# A minibinder on a DUF732 protein, side chain by side chain

We start with an 80-residue minibinder that lays two of its helices against a DUF732 domain-containing protein from Mycobacteriaceae. Nothing here comes from an experiment: every structure and every effect on binding is a computed prediction.

Here is the target: MDKIKMLMTILAGAGVALWTAGVATADDYMFLDEVRQKVGAPISAEHALKLGHVACDAIRDGVNSGLSFGSARAKADEAVGWAQQDMGLSMSMPDGMFLVEAAEHQLC

And here is the starting design: MSKIEKLEEKFLEVVKDDAMLRGIVSFGVEWYRRDKALGLPGASLEIFLAIVAYRVRNSGSPGAEEKAEKIKEAYEEVVG

The predicted pose of the binder on its target:
Amino acid sequence: MDKIKMLMTILAGAGVALWTAGVATADDYMFLDEVRQKVGAPISAEHALKLGHVACDAIRDGVNSGLSFGSARAKADEAVGWAQQDMGLSMSMPDGMFLVEAAEHQLC
Amino acid sequence: MSKIEKLEEKFLEVVKDDAMLRGIVSFGVEWYRRDKALGLPGASLEIFLAIVAYRVRNSGSPGAEEKAEKIKEAYEEVVG
């Protein structure tokens, strides 16, 4: 769900204002739902969201530096691989790939 | 030499002229080794090939399609 569309529905009540910044979004819940469906290893919501943002940052940095999207995606796979190791997780290579794919679909 | 070491050598020869593609191969090898050491379900040469070939093919690098096919051929030489 687009954050701008959420803002345009402010007439629906004060609850919409709480969704502007620094709060969980529909995109976060959609991402977590896709992770639960596709990633086999158990992973907390907090770790999954951190890794999702690592992926999105790596994709954006790659594209902004002139990489093709495919190469930027490969950089994101690498970034998530190192980040999950630093967090002490035991995500398999396919699990890391599926998490990055979920981030592309829902968070980036 | 182990199968993963033979595959690394042959794949790096296929992509020797492209630093991005060499990175894709080397990172795939390192993650395969970590999965294998941890006994994770991703410790499969078939999954390793699928991921590396896909990333090479979709890299946007010159000759990516041909290099991905040569990677698959090299895999068959080593693994059968």
């Amino acid at each position: 769900m687009d954050k701008i569309k959420m803002l345009m529905t402010i007439l629906a009540g004060a609850g919409v204002a709480l969704w502007t910044a620094g709060v969980a979004t529909a995109d976060d819940y959609m991402f977590l739902d896709e992770v639960r469906q596709k990633v086999g290893a158990p992973i907390s919501a907090e770790h999954a969201l951190k890794l999702g943002h690592v992926a999105c940052d790596a994709i954006r940095d790659g594209v902004n530096s002139g990489l093709s999207f495919g190469s930027a995606r490969a950089k994101a796979d690498e970034a998530v691989g190192w980040a999950q190791q630093d967090m002490g997780l035991s995500m398999s290579m396919p699990d890391g790939m599926f998490l990055v794919e979920a981030a592309e679909h829902q968070l980036c | 030499m182990s199968k993963i070491e033979k595959l690394e050598e042959k794949f790096l020869e296929v992509v020797k002229d492209d630093a991005m593609l060499r990175g894709i191969v080397s990172f795939g090898v390192e993650w395969y080794r970590r999965d294998k050491a941890l006994g994770l379900p991703g410790a499969s040469l078939e999954i390793f090939l699928a991921i590396v070939a896909y990333r090479v093919r979709n890299s946007g690098s010159p000759g990516a399609e041909e290099k991905a096919e040569k990677i698959k051929e090299a895999y068959e030489e080593v693994v059968g």

Binder helix 2 runs M20, I24, F27 and W31 along the target, from around L67 to the loop at M91 and S92. Binder helix 3 sets I47 and I51 on a nonpolar patch formed by target M93, P94 and M97, while its R55 makes a salt bridge with target D77. We compare each design with the parent, the best design so far.

## The ends of the helices and the loops

The first design is R34→G/L38→Y/N58→L. Binder R34 hydrogen-bonds to target Q85, while L38 and N58 only graze target S90 and G70, respectively. The calculation strongly disfavors the combination and finds no reliable placement for the binder. Glycine removes a hydrogen-bonding side chain and may loosen the helix, but we cannot separate the three substitutions.

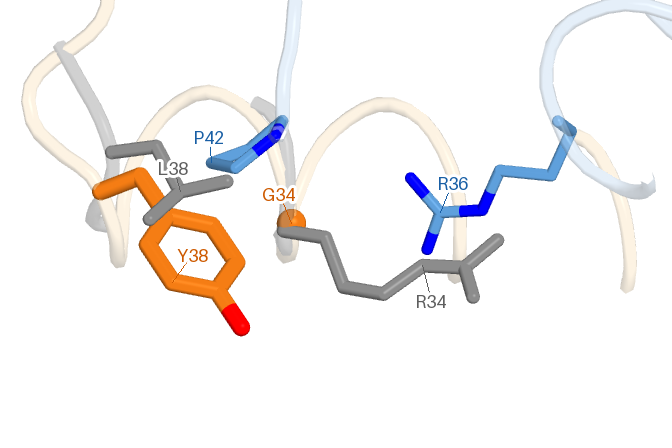
R34→G and L38→Y near target R36 and P42, with the parent overlaid on the new pose; old side chains are gray, new ones orange and target residues blue. Each close-up shows one of several predicted models, with close polar atoms joined by dashes; the text counts only contacts that most of the models share.

Next, again from the start, comes G42→D/S44→T/S61→Q, all in loops. G42 brushes target S92 and P94, and neither serine keeps a steady contact. This design is strongly favored and becomes the parent. D42 hydrogen-bonds to target S92 and Q61 to target S71, while T44 stays out of contact. Binder R55 also gains a salbridge to target E101. The new polar bonds plausibly secure both ends of the interface, outweighing any repulsion between D42 and nearby target D95.

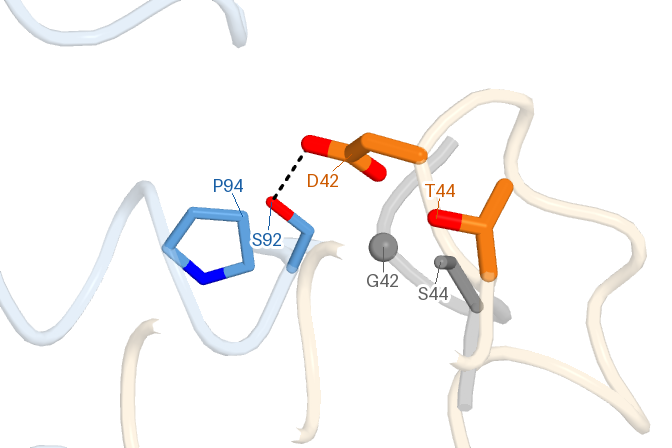
G42→D and S44→T, with target S92 and P94.

## Around the target's M93

I51→A shortens a helix 3 side chain that rests on target M93, P94 and M97. The calculation favors it, so we carry it forward. Alanine still reaches both methionines, and binder R55 now lies against target M97. A smaller residue may let its neighbors settle, though the contacts do not clearly explain the gain.

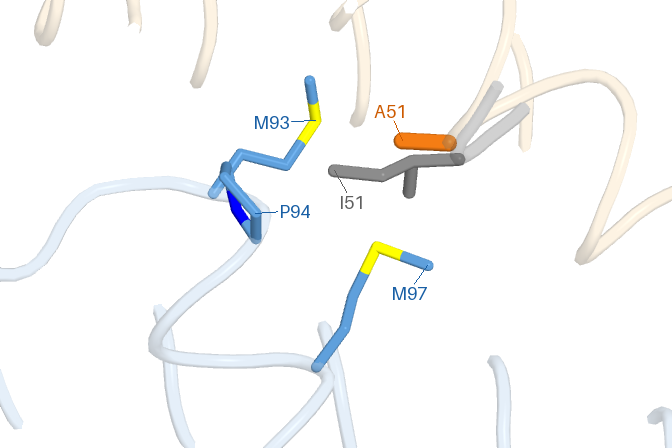
I51→A, with target M93, P94 and M97.

Now take E30→A/L38→F/L40→A. E30 skims target W82, L38 meets target S90, and L40 meets target S92. The result is heavily disfavored, with no dependable pose. Reshaping both leucines may spoil the fit against the target's loop, although no single substitution can be blamed.

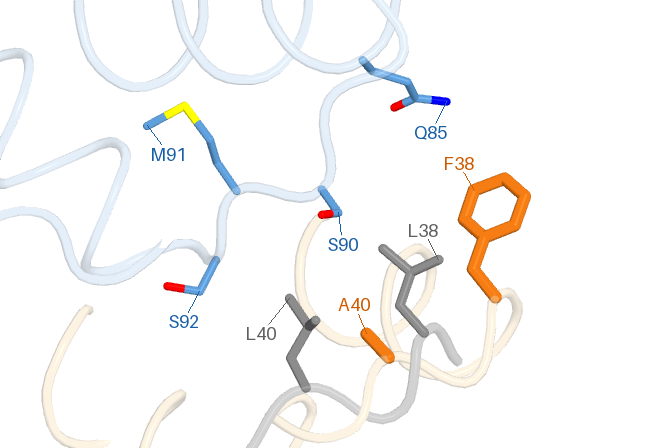
L40→A and L38→F, with target Q85, S90, M91 and S92.

What about W31→M alone? This tryptophan sits among target G81, S92, M93 and G96 and hydrogen-bonds to the backbone of target M91. The calculation disfavors the change by a wide margin, and the binder's position becomes uncertain. The likely reason is that methionine offers neither a broad ring to cover the glycines nor an NH to donate that bond.

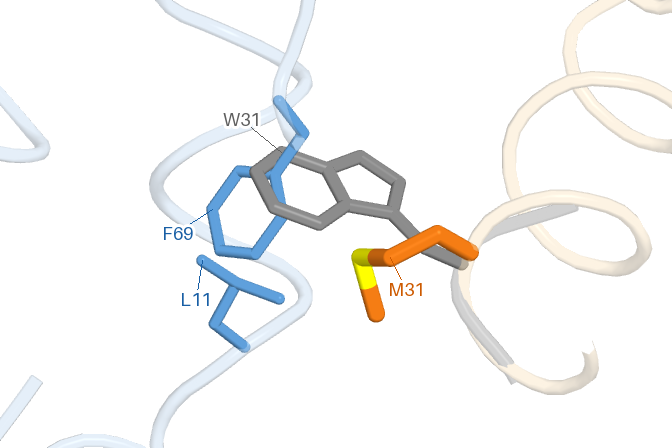
W31→M near target L11 and F69, with the parent overlaid on the new pose.

W31→M/A51→L/R55→L pairs that substitution with two on helix 3. A51 touches target M93 and M97, and R55 forms salt bridges with target D77 and E101. This too is strongly disfavored, without a trustworthy pose. Leucine cannot make salt bridges, but W31→M could account for the result by itself.

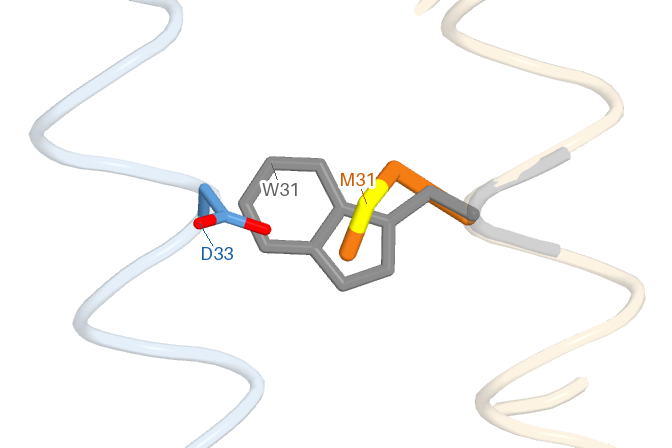
W31→M near target D33, with the parent superimposed on the new pose.

In M20→F/W31→R/A51→V, positions 31 and 51 change along with M20, which lies against target L67, S71 and K75. The design is sharply disfavored, and no convincing complex emerges. Arginine probably suits the tryptophan's largely nonpolar site poorly, though the other substitutions may contribute.

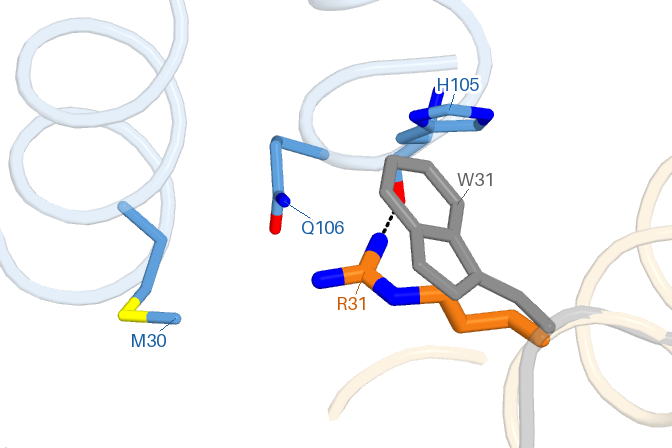
W31→R near target M30, H105 and Q106, with the parent overlaid on the new pose.

G28→W puts the largest side chain on helix 2 where glycine only just reaches target M93. It is favored by the calculation and gives us a new parent. W28 spreads over target D77, M93 and M97, and binder W31 adds contacts with target Q84 and M91. The ring appears to fill space that glycine leaves empty, and replacing glycine may also steady the helix.

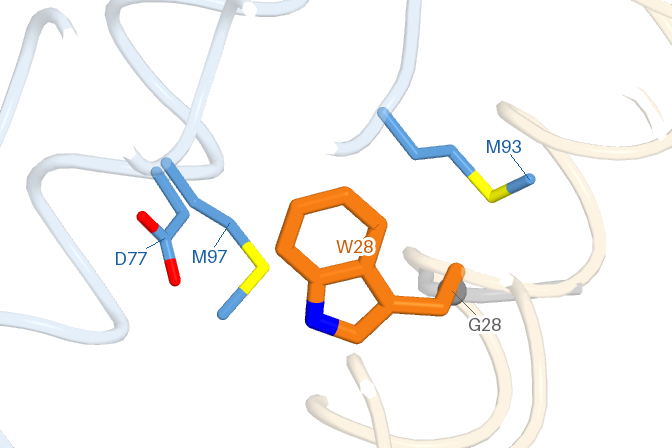
G28→W, with target D77, M93 and M97.

On this parent we try W31→M/I47→Y/E73→K. W31 holds its site by target M91, I47 touches target M93 and P94, and binder E73, on helix 4, has no lasting contact. The calculation disfavors the design. M31 reaches only target W82 and M93, losing the backbone hydrogen bond, while Y47 keeps only target P94 and K73 stays clear. The penalty is milder than in the earlier W31→M designs, perhaps because W28 helps hold the pose.

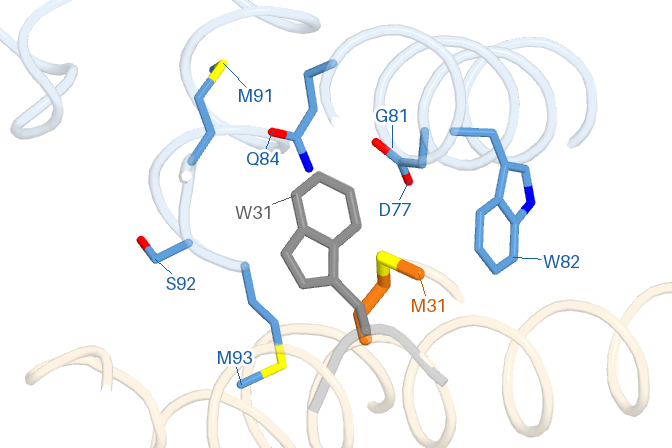
W31→M, with target D77, G81, W82, Q84, M91, S92 and M93.

## The rim of the interface

L38→K/L40→I/Y54→E changes two leucines that now sit lightly by the target's S90 loop, plus a tyrosine resting on target M97. The calculation has no real preference, so the parent stays. I40 meets target S90 and S92, and K38 grazes target L89. E54 retains the methionine contact but brings negative charge near target E101. Small gains and costs may cancel.

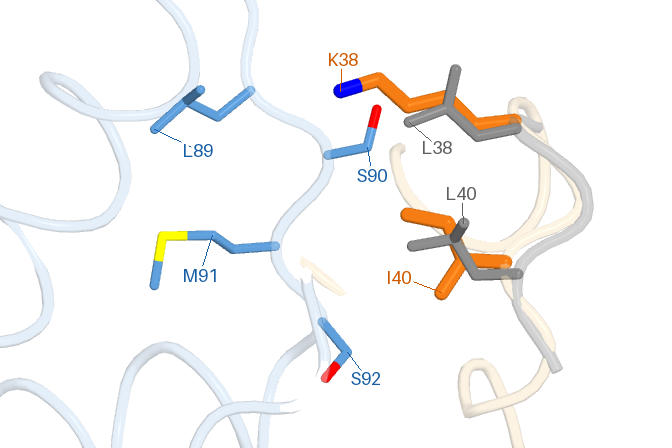
L40→I and L38→K, with target L89, S90, M91 and S92.

Now we see I47→Y by itself, at the position touching target M93 and P94. It is neither favored nor disfavored. Tyrosine keeps the proline contact and gives up the methionine, which other binder residues still cover. That tolerance suggests I47→Y is not the main cost in W31→M/I47→Y/E73→K.

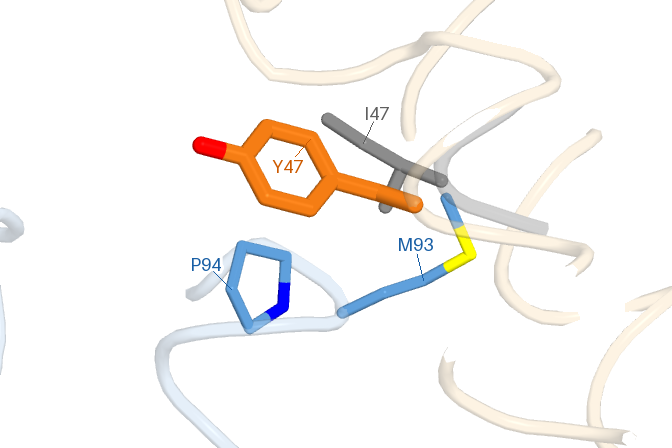
I47→Y, with target M93 and P94.

N58→Q lengthens an amide side chain at the fringe of target G70 and R73. The outcome is essentially unchanged. Glutamine makes the same glancing contacts, so the extra reach seems to find no partner.

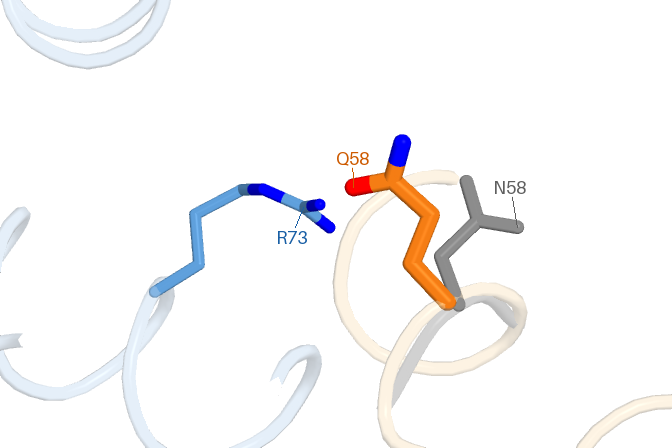
N58→Q, with target R73.

With E30→Q/Y32→F/L38→M, we alter E30 on target W82, Y32 on target M93, and L38 just beside target S90. The design comes out level with the parent, which we keep. Q30 and F32 preserve their contacts, and M38 sits more firmly on target S90. Apparently neither the glutamate's charge nor the tyrosine's hydroxyl is essential.

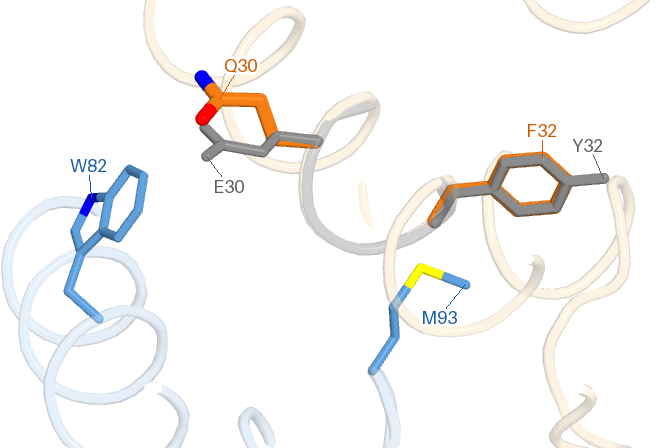
Y32→F and E30→Q, with target W82 and M93.

## Along the target helix that carries D77

M20→L/W31→M/R55→Q spans the interface. M20 contacts target L67, S71 and K75, W31 bonds to target M91, and R55 pairs with target D77 and E101. The calculation comes down strongly against it and cannot place the binder with confidence. Losing the ring and the positive charge together may be more than W28 can offset, and the part played by L20 is unresolved.

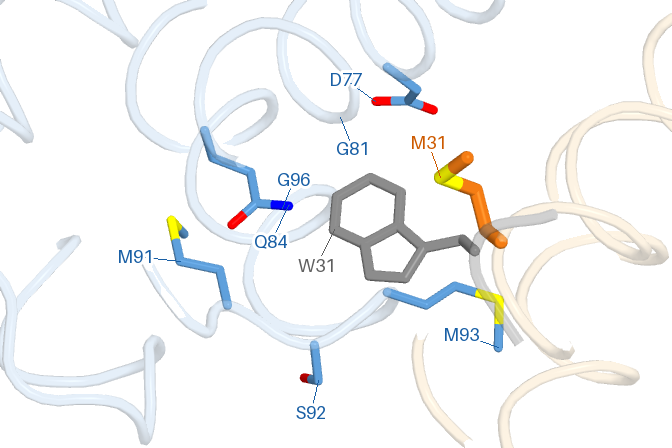
W31→M, with target D77, G81, Q84, M91, S92, M93 and G96.

Consider A51→I/R55→K/S59→A. In this parent A51 only brushes target M97, R55 has its salt bridges, and S59 hydrogen-bonds through its backbone to target S68 and S71. The calculation is indifferent, and the parent stands. K55 keeps the bridge to target D77, losing target E101 but also the close approach to positively charged target R73. A59 preserves the backbone bonds, which need no hydroxyl. I51 regains target M93 and P94, while binder W28 and Y54 lose target M97, suggesting that these side chains compete for one patch.

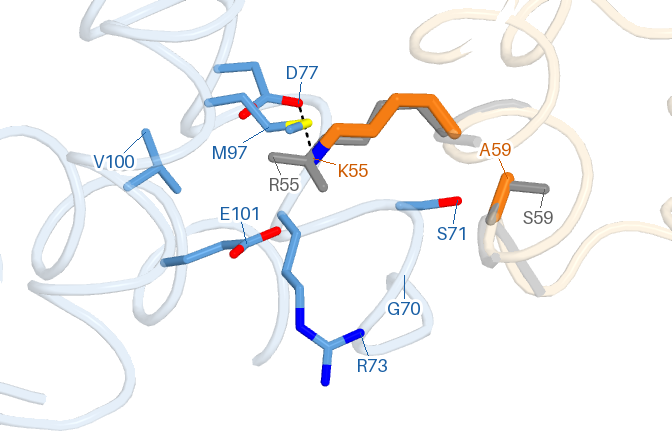
R55→K and S59→A, with target residues including S71, R73, D77, M97 and E101.

F27→Y adds a hydroxyl to a ring lying against target D77, E78 and G81. The substitution is strongly disfavored, leaving no credible pose. The hydroxyl may lack room or be buried without a partner, but we have no reliable new contacts to tell us.

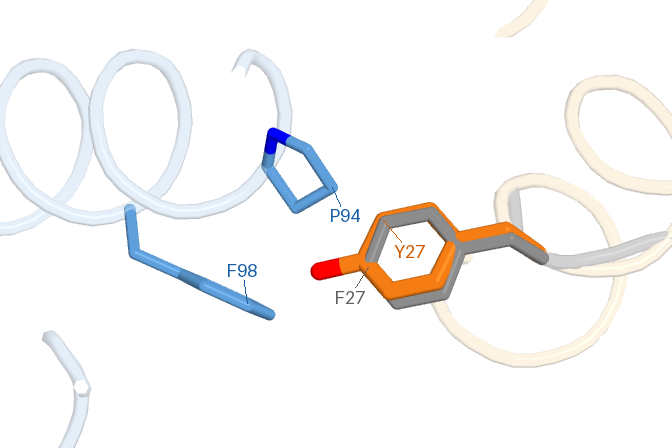
F27→Y near target P94 and F98, with the parent overlaid on the new pose.

## The interface as a whole

The best design overall carries G28→W/G42→D/S44→T/I51→A/S61→Q. The calculation strongly favors it over the start and predicts its interface with confidence.

Its sequence is: MSKIEKLEEKFLEVVKDDAMLRGIVSFWVEWYRRDKALGLPDATLEIFLAAVAYRVRNSGQPGAEEKAEKIKEAYEEVVG

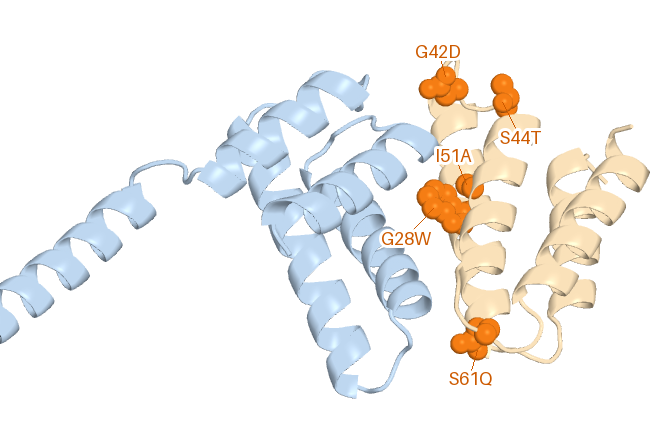
The whole final complex, with the target in pale blue, the binder in pale orange and side chains that differ from the start as orange spheres.

So what does this target want? The predictions favor an aromatic face on binder helix 2: phenylalanine at 27, tryptophan at 28 over the target's methionines, and tryptophan at 31 bonded to the backbone of target M91. On helix 3, they favor alanine at 51, although isoleucine is tolerated alongside other changes. Every design that holds its ground keeps methionine at 20 and a positive charge at 55 facing target D77, but neither position is tested alone. In the binder's loops, D42 and Q61 reach target serines and are favored as a group with T44.

Binder positions 47 and 58 accept the single substitutions tried, and 30, 32 and 38 accept conservative ones together. What the predictions argue against most clearly is replacing W31 or adding a hydroxyl to F27. They also disfavor the combinations that strip the side chain from R34 or shorten L40 while enlarging L38.